User: The target is an archaeal JAB domain-containing protein, and the binder is an 87-residue minibinder.

Target sequence: MNKIKVIFLPINVLETTLGKFKEYGKKCLEVFAIWVGKEKNIDFIIKDVWIPTQYNTILSYYVPDIDVHKINVELNKKNYSAVAQLHTHPENAFHSCIDDNYSILTLSGSFSIVVPDFGKISIRDGLNKMVVYRLINKKWVLQSKIKVNKLFKIIE

Starting binder: RPPGGEFWTIKLPDSPEEFQGTLFIYKKPDGSLQEVVKFYDSKDKLVARLDISEDKNKKSTLYFADGSKVEDTLETLKKRYNMIVQN

A model of the two together, with the target as the first chain:
């Protein structure tokens, strides 16, 4: 995943992602999702958003081991990779100490994205309200807004 | 500690079926990390668990559903049970 320089994000995938986050947010629940797709040389093309079976509270999400396994089975079946994991926070977006030590994606160069306000943000803002980390040298490294805008390209 | 996403397959001697596994990373009581591969059948039943040793010269442990286990180096266990790792 480290070689990826551009990630193409279809607008309909972003719409579906935020729509699902808002559904959970109406219940005051955090939610977890992953963006999946295919590598093509130095590009990654997102094809879908997957929301695995999970248990949610106002302050947490939990994906059971069997449901993580089912993600892997489906990735292998579709010959997909998971480029990013996403989750929501009630208010401010950041990686807590727990977030730094809890991830479903472990492949170097993968992304972790935190969405504020239970995902109650406008599609028109793109990723501007999100906080994006990249797994570099076994650490989640905050990515600047300029870097995020160069990395993620929203497409039709 | 959250699970890892690495994909594995295994062949067990008592089954013609090839089983699929996922790598997980757990925190041990002493604060260190333990890599574990959990293998499941098509009905979501856990059929085997591989506890990976961080040191390739130390033994890893493969646990079977009947409670029995085999200890050997990771390389030997991979060959013996035809374990394949895919990305």
């Amino acid at each position: 995943m480290n070689k990826i320089k551009v990630i193409f994000l279809p607008i309909n995938v972003l719409e579906t992602t935020l729509g699902k986050f808002k559904e959970y947010g109406k219940k005051c629940l955090e939610v977890f999702a992953i963006w999946v797709g295919k590598e093509k040389n130095i590009d990654f093309i997102i094809k879908d958003v997957w929301i695995p079976t999970q248990y949610n509270t106002i302050l947490s999400y939990y994906v059971p081991d069997i449901d993580v396994h089912k993600i892997n089975v489906e990735l292998n079946k579709k010959n997909y990779s998971a480029v990013a994991q996403l989750h929501t926070h009630p208010e401010n977006a950041f990686h807590s100490c727990i977030d730094d030590n809890y991830s479903i994606l472990t492949l170097s160069g993968s992304f972790s994205i935190v969405v504020p306000d239970f995902g109650k943000i406008s599609i028109r803002d793109g990723l501007n309200k999100m906080v994006v980390y990249r797994l570099i040298n076994k650490k989640w490294v905050l990515q600047s807004k300029i870097k995020v805008n160069k990395l993620f390209k929203i497409i039709e | 500690r959250p699970p890892g996403g690495e994909f594995w397959t295994i062949k067990l001697p008592d089954s013609p079926e090839e089983f699929q596994g996922t790598l997980f990373i757990y925190k041990k009581p002493d604060g260190s990390l333990q890599e574990v591969v959990k293998f499941y059948d098509s009905k979501d039943k856990l059929v085997a668990r591989l506890d990976i040793s961080e040191d390739k010269n130390k033994k890893s442990t493969l646990y079977f559903a009947d409670g029995s286990k085999v200890e050997d180096t990771l390389e030997t266990l991979k060959k013996r049970y035809n374990m394949i790792v895919q990305n």

Where does the binder sit?

Reply: Its strands and nearby loops lie against a target helix that presents charged Asp65 and Lys70, polar His69, Asn72 and Asn76, and hydrophobic Ile66, Val68 and Val73. All structures and binding outcomes here are computed rather than measured.

User: Call the best design so far the template, and make each mutant from it. What does Glu6→Ala do to the strength of the complex?

Reply: Nothing notable is predicted, so the template stays. This loop residue hydrogen-bonds to target Asn72 through its backbone, which alanine does too, probably explaining the tolerance. Binder Phe7 stops packing against Asn72, at no evident cost.

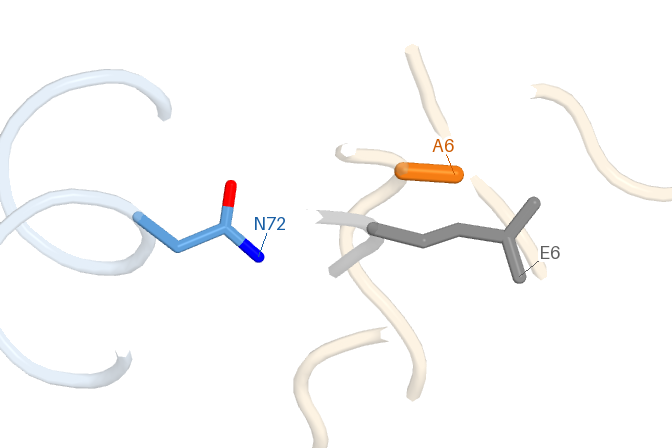
Glu6→Ala beside target Asn72, with the old side chain gray, the new one orange and target residues blue. Dashes in these pictures mark polar contacts in a single prediction; the text goes by what most predictions agree on, which may be fewer bonds.

User: Do Pro3→Tyr and Tyr40→Leu together improve complementarity at the interface?

Reply: No, predicted binding worsens greatly. In the loop, Pro3 only grazes the target, whereas Tyr3 lies against target Met1, Glu39, Ser81 and Leu107 and adds hydrogen bonds. Binder Glu35 also gains a salt bridge to target Lys138. On the third strand, however, Tyr40 covers target Ile66 and His69, while leucine reaches only His69. That loss may outweigh the gains, though the pairing leaves the cause uncertain.

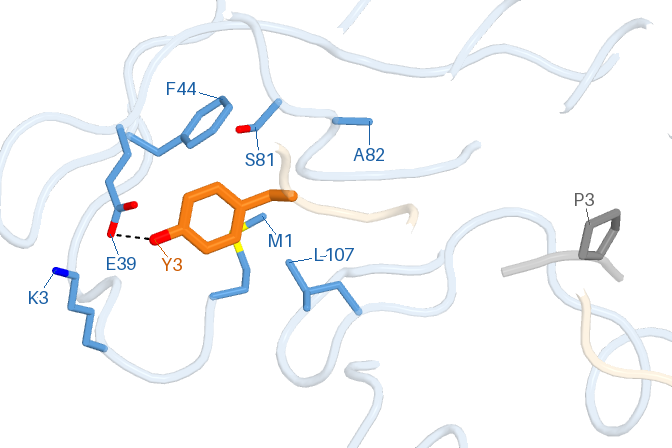
Pro3→Tyr near target Met1, Glu39, Ser81, Ala82 and Leu107, with the old binder laid onto the new pose.

User: Quick sanity check on Gln20→Gly with Tyr26→Ser: gain, loss, or wash?

Reply: A predicted loss. Both sit on the second strand. Gln20 only brushes target His69 and Val73, and glycine still brushes His69. Tyr26 hydrogen-bonds to target Asp65, which the shorter serine apparently cannot reach. The missing bond, a strand loosened by glycine, or both could be responsible.

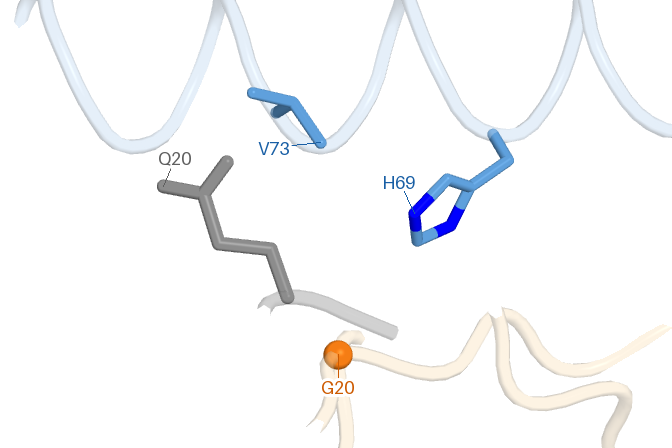
Gln20→Gly beside target His69 and Val73.

User: Is the binder worse than the template after Phe7→Asn?

Reply: Yes, it is predicted to bind far worse. Phe7, on the first strand, rests across target Asn72, Val73 and Asn76. The mutant cannot be placed reliably, so its contacts are unknown, but a small polar amide is probably a poor substitute for that broad ring.

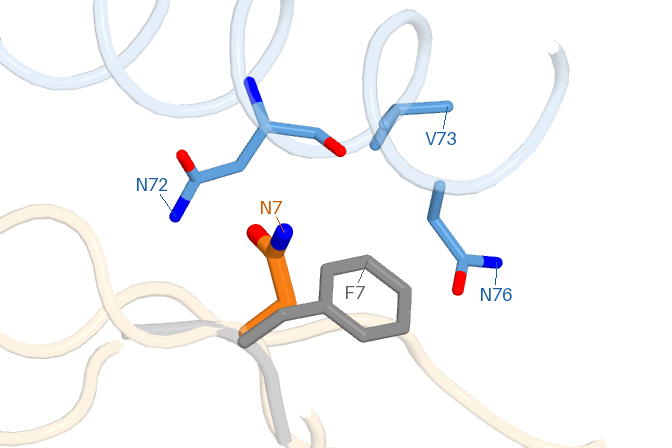
Phe7→Asn laid onto the template's pose, with target Asn72, Val73 and Asn76.

User: I need a binder at least as good as the template. Does Lys38→Pro clear that bar?

Reply: No, in the prediction it falls far short. Lys38, on the third strand, forms a salt bridge with target Asp65, while proline makes no lasting contact. Proline lacks both the charge and a backbone NH, so it may also disturb the sheet. A new hydrogen bond from binder Gly4's backbone to target Thr106 does not compensate.

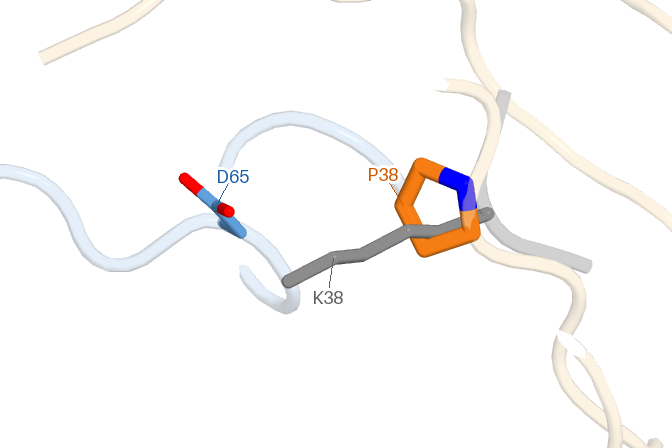
Lys38→Pro beside target Asp65.

User: What does Phe24→Gly do to the strength of the complex?

Reply: It is predicted to weaken it sharply. Phe24, on the second strand, presses against target Asp65 and Val68, and no dependable arrangement emerges for the mutant. Removing the side chain likely leaves a gap and makes the strand more flexible.

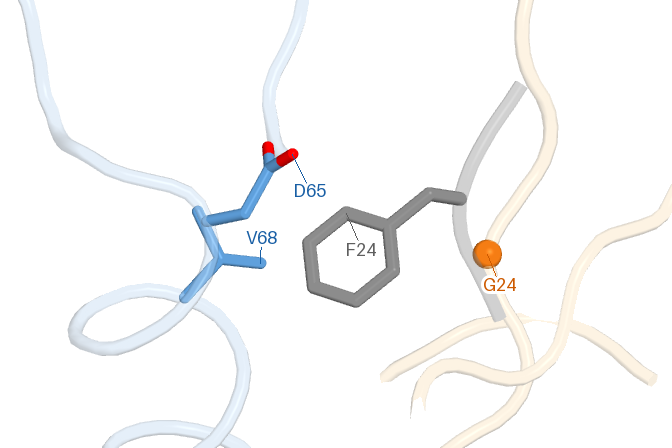
Phe24→Gly beside target Asp65 and Val68.

User: Does Phe24→Met improve complementarity with the target?

Reply: No, modelled binding worsens, though less than with glycine. Methionine keeps the contact with target Asp65, against which binder Lys38 now also packs, but loses target Val68. A flexible hydrophobic chain seems to replace only part of the ring's surface.

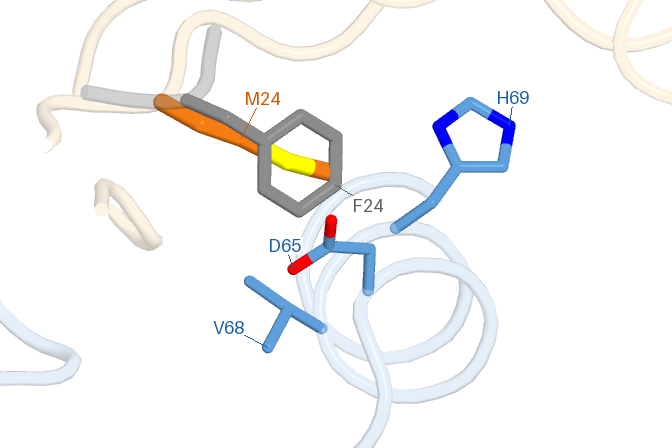
Phe24→Met beside target Asp65, Val68 and His69.

User: Quick check on Gly21→Gln: gain, loss, or wash?

Reply: A large predicted loss. Gly21, on the second strand, scarcely meets target His69. Glutamine gains a backbone hydrogen bond to target Asn72, but binder Asp44 loses its salt bridge to target Lys70. The added bulk may alter how the sheet sits against the helix.

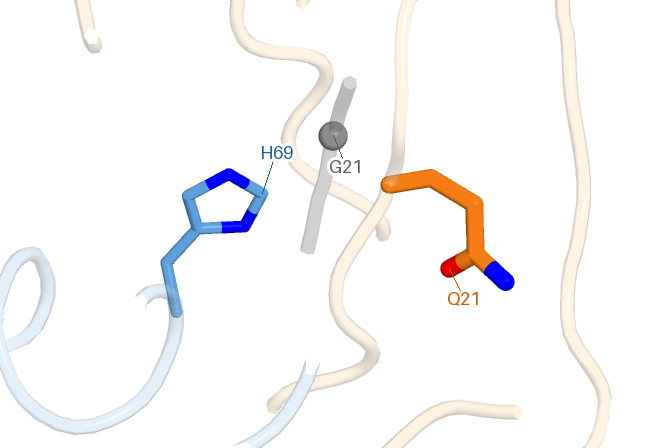
Gly21→Gln beside target His69.

User: Is the Tyr40→Lys mutant a worse binder than the template?

Reply: Yes, it is expected to bind far worse. The ring covering target Ile66 and His69 is gone, and the mutant has no trustworthy placement. Even with target Asp65 nearby, a flexible, positively charged chain seems unable to replace flat aromatic packing.

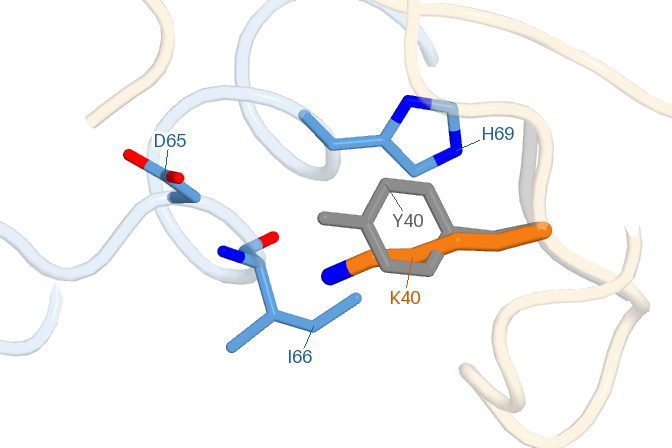
Tyr40→Lys laid onto the template's pose, with target Asp65, Ile66 and His69.

User: Does Phe7→Asn with Tyr40→Thr at least match the template?

Reply: No, its predicted binding falls far short. It removes the rings over target Val73 and Ile66, and its position on the target is uncertain. Phe7→Asn is already very damaging alone, so threonine's share is unclear.

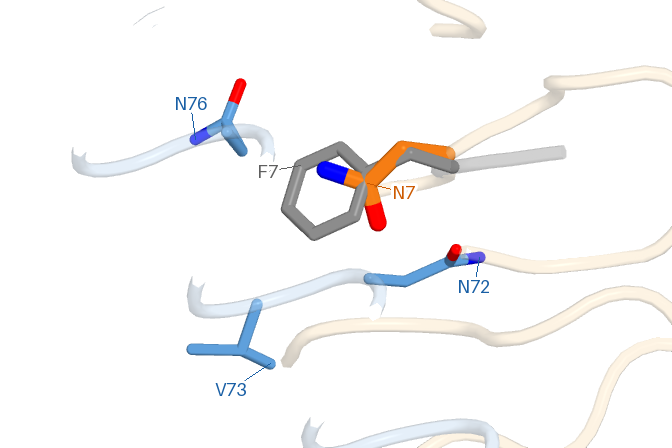
Phe7→Asn in the double mutant, laid onto the template's pose, with target Asn72, Val73 and Asn76.

User: What do Pro3→Leu and Tyr40→Thr do to the strength of the complex?

Reply: They weaken it greatly in the prediction. Pro3 only skims target Val68, Ile104 and Thr106, while Tyr40 rests on the helix; the new contacts cannot be assigned reliably. Every mutant lacking Tyr40 fares badly, which points to the lost ring, although Leu3 may contribute.

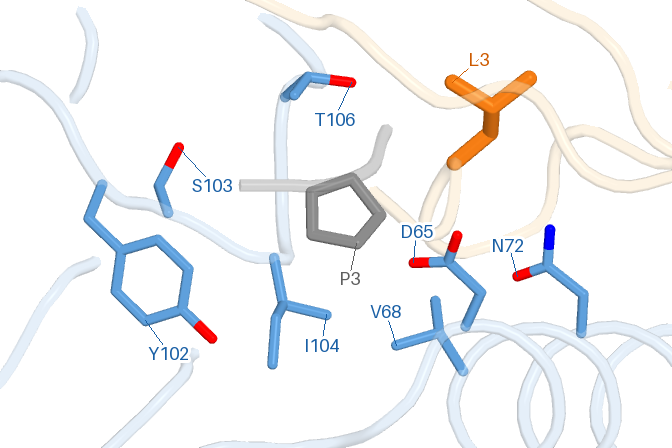
Pro3→Leu laid onto the template's pose, with target residues including Val68, Ile104 and Thr106.

User: Do Pro2→Asp and Glu35→Asp improve complementarity at the interface?

Reply: Yes, predicted binding improves, and both changes enter the template. Pro2, in the opening loop, has no stable target contact, and aspartate only lightly touches target Thr106 and Leu107. Position 35, on the third strand, has no lasting contact before or after. These contacts do not explain the gain, and neither change can be credited alone.

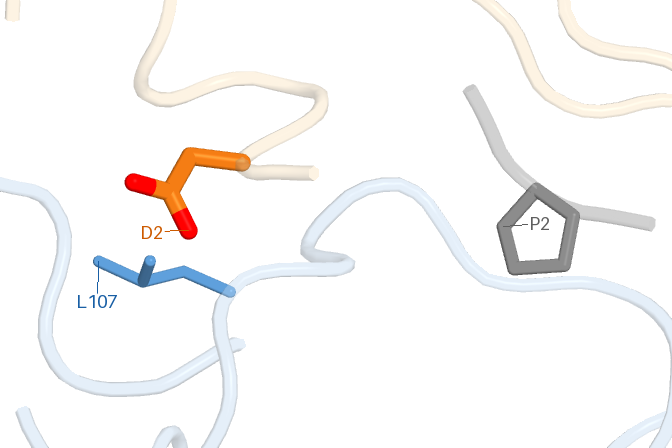
Pro2→Asp near target Leu107, with the old binder laid onto the new pose.

User: Asp44→Val with Gln86→Ser: gain, loss, or wash?

Reply: A computed loss against the new template. Both are loop positions. Valine keeps Asp44's packing against target Ile66 but cannot form its salt bridge with target Lys70. Position 86 just grazes target Asn76 either way, so the lost charge pair is the likelier cause.

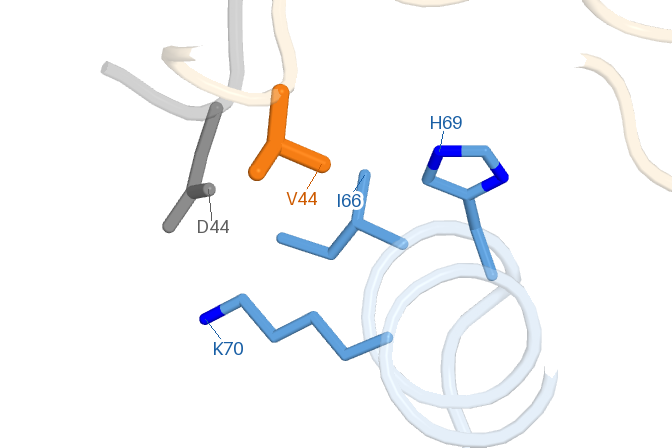
Asp44→Val beside target Ile66, His69 and Lys70.

User: Is the binder worse than the template after Phe24→Tyr and Asp44→Leu?

Reply: Yes, it is predicted to bind worse. Tyr24 keeps the ring's packing and adds a hydrogen bond to the backbone of target Asp65, against which binder Tyr26 now packs. Leu44 lies against target Ile66 and Lys70 but loses the salt bridge. Binder Gln20 also loses its packing with target Val73, and binder Lys27 its hydrogen bond to target Asn101. The missing charge is again a plausible cause, but Tyr24's own effect is unresolved.

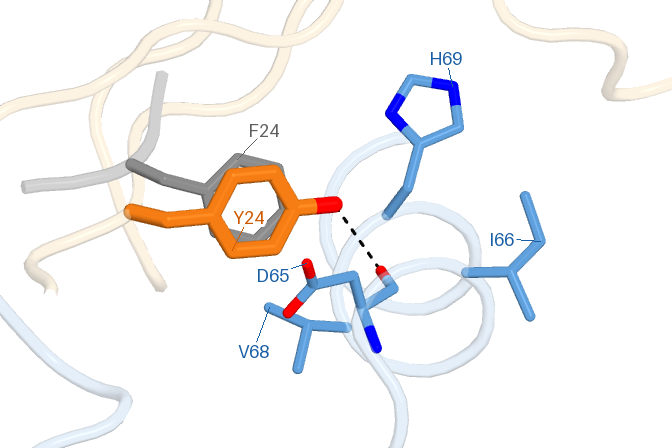
Phe24→Tyr beside target Asp65, Ile66, Val68 and His69.

User: I need something at least as good as the template. Does Gly5→Ile clear that bar?

Reply: Yes, it is predicted to surpass it by far, and it becomes the template. Gly5, in the opening loop, hardly touches target Asn72, whereas isoleucine nestles against Asn72 and Leu105. The binder shifts: its Pro3 now packs against target Val83 and Ser110, and its Gly4 forms a backbone-to-backbone hydrogen bond with target Ala82. The branched hydrophobic side chain probably anchors a flexible loop.

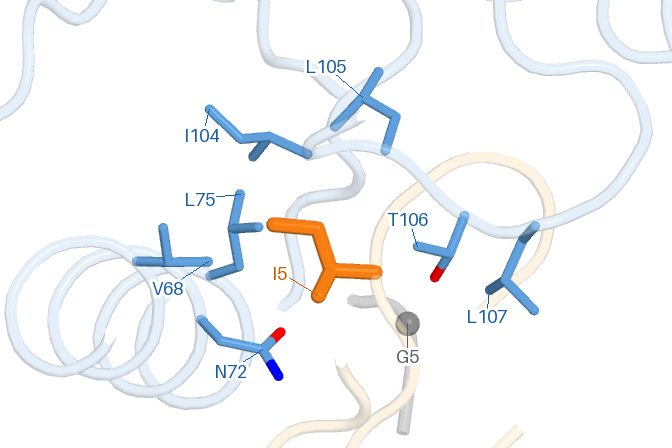
Gly5→Ile among target residues including Val68, Asn72, Leu75 and Leu105.

User: Which design is best overall, and what does this target want?

Reply: The best carries Pro2→Asp, Gly5→Ile and Glu35→Asp. It is predicted to bind far better than the start, with a confidently modelled interface.

Final binder: RDPGIEFWTIKLPDSPEEFQGTLFIYKKPDGSLQDVVKFYDSKDKLVARLDISEDKNKKSTLYFADGSKVEDTLETLKKRYNMIVQN

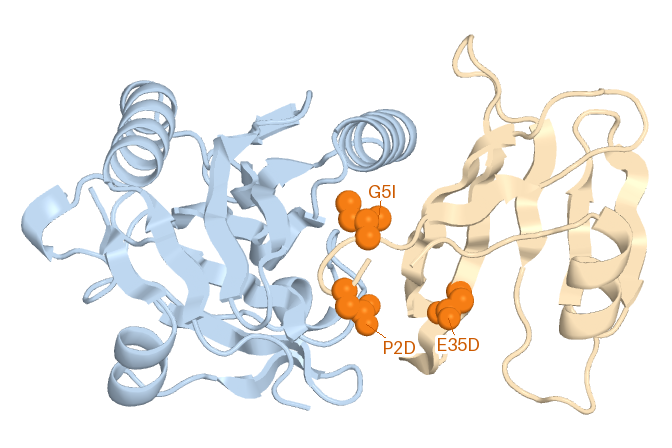
The final complex, with the target pale blue, the binder pale orange and side chains that differ from the start as orange spheres.

The predictions favor aromatic rings at binder positions 7, 24 and 40, covering the target helix around Val73, Val68 and Ile66 respectively. They also favor polar partners: Lys38 and probably Tyr26 for target Asp65, and probably Asp44 for target Lys70. Binder Thr22 hydrogen-bonds to target His69 and Asn72, though its importance is untested. In the opening loop, they favor isoleucine at position 5 against target Leu105, tolerate alanine at 6, and prefer Asp2 when paired with the strand's Asp35.

They argue against replacing the rings with small or flexible side chains, putting proline at 38 or glutamine at 21, and trading the charge at 44 for hydrophobic bulk. Added contacts appear to help most when the existing ring packing and salt bridges survive.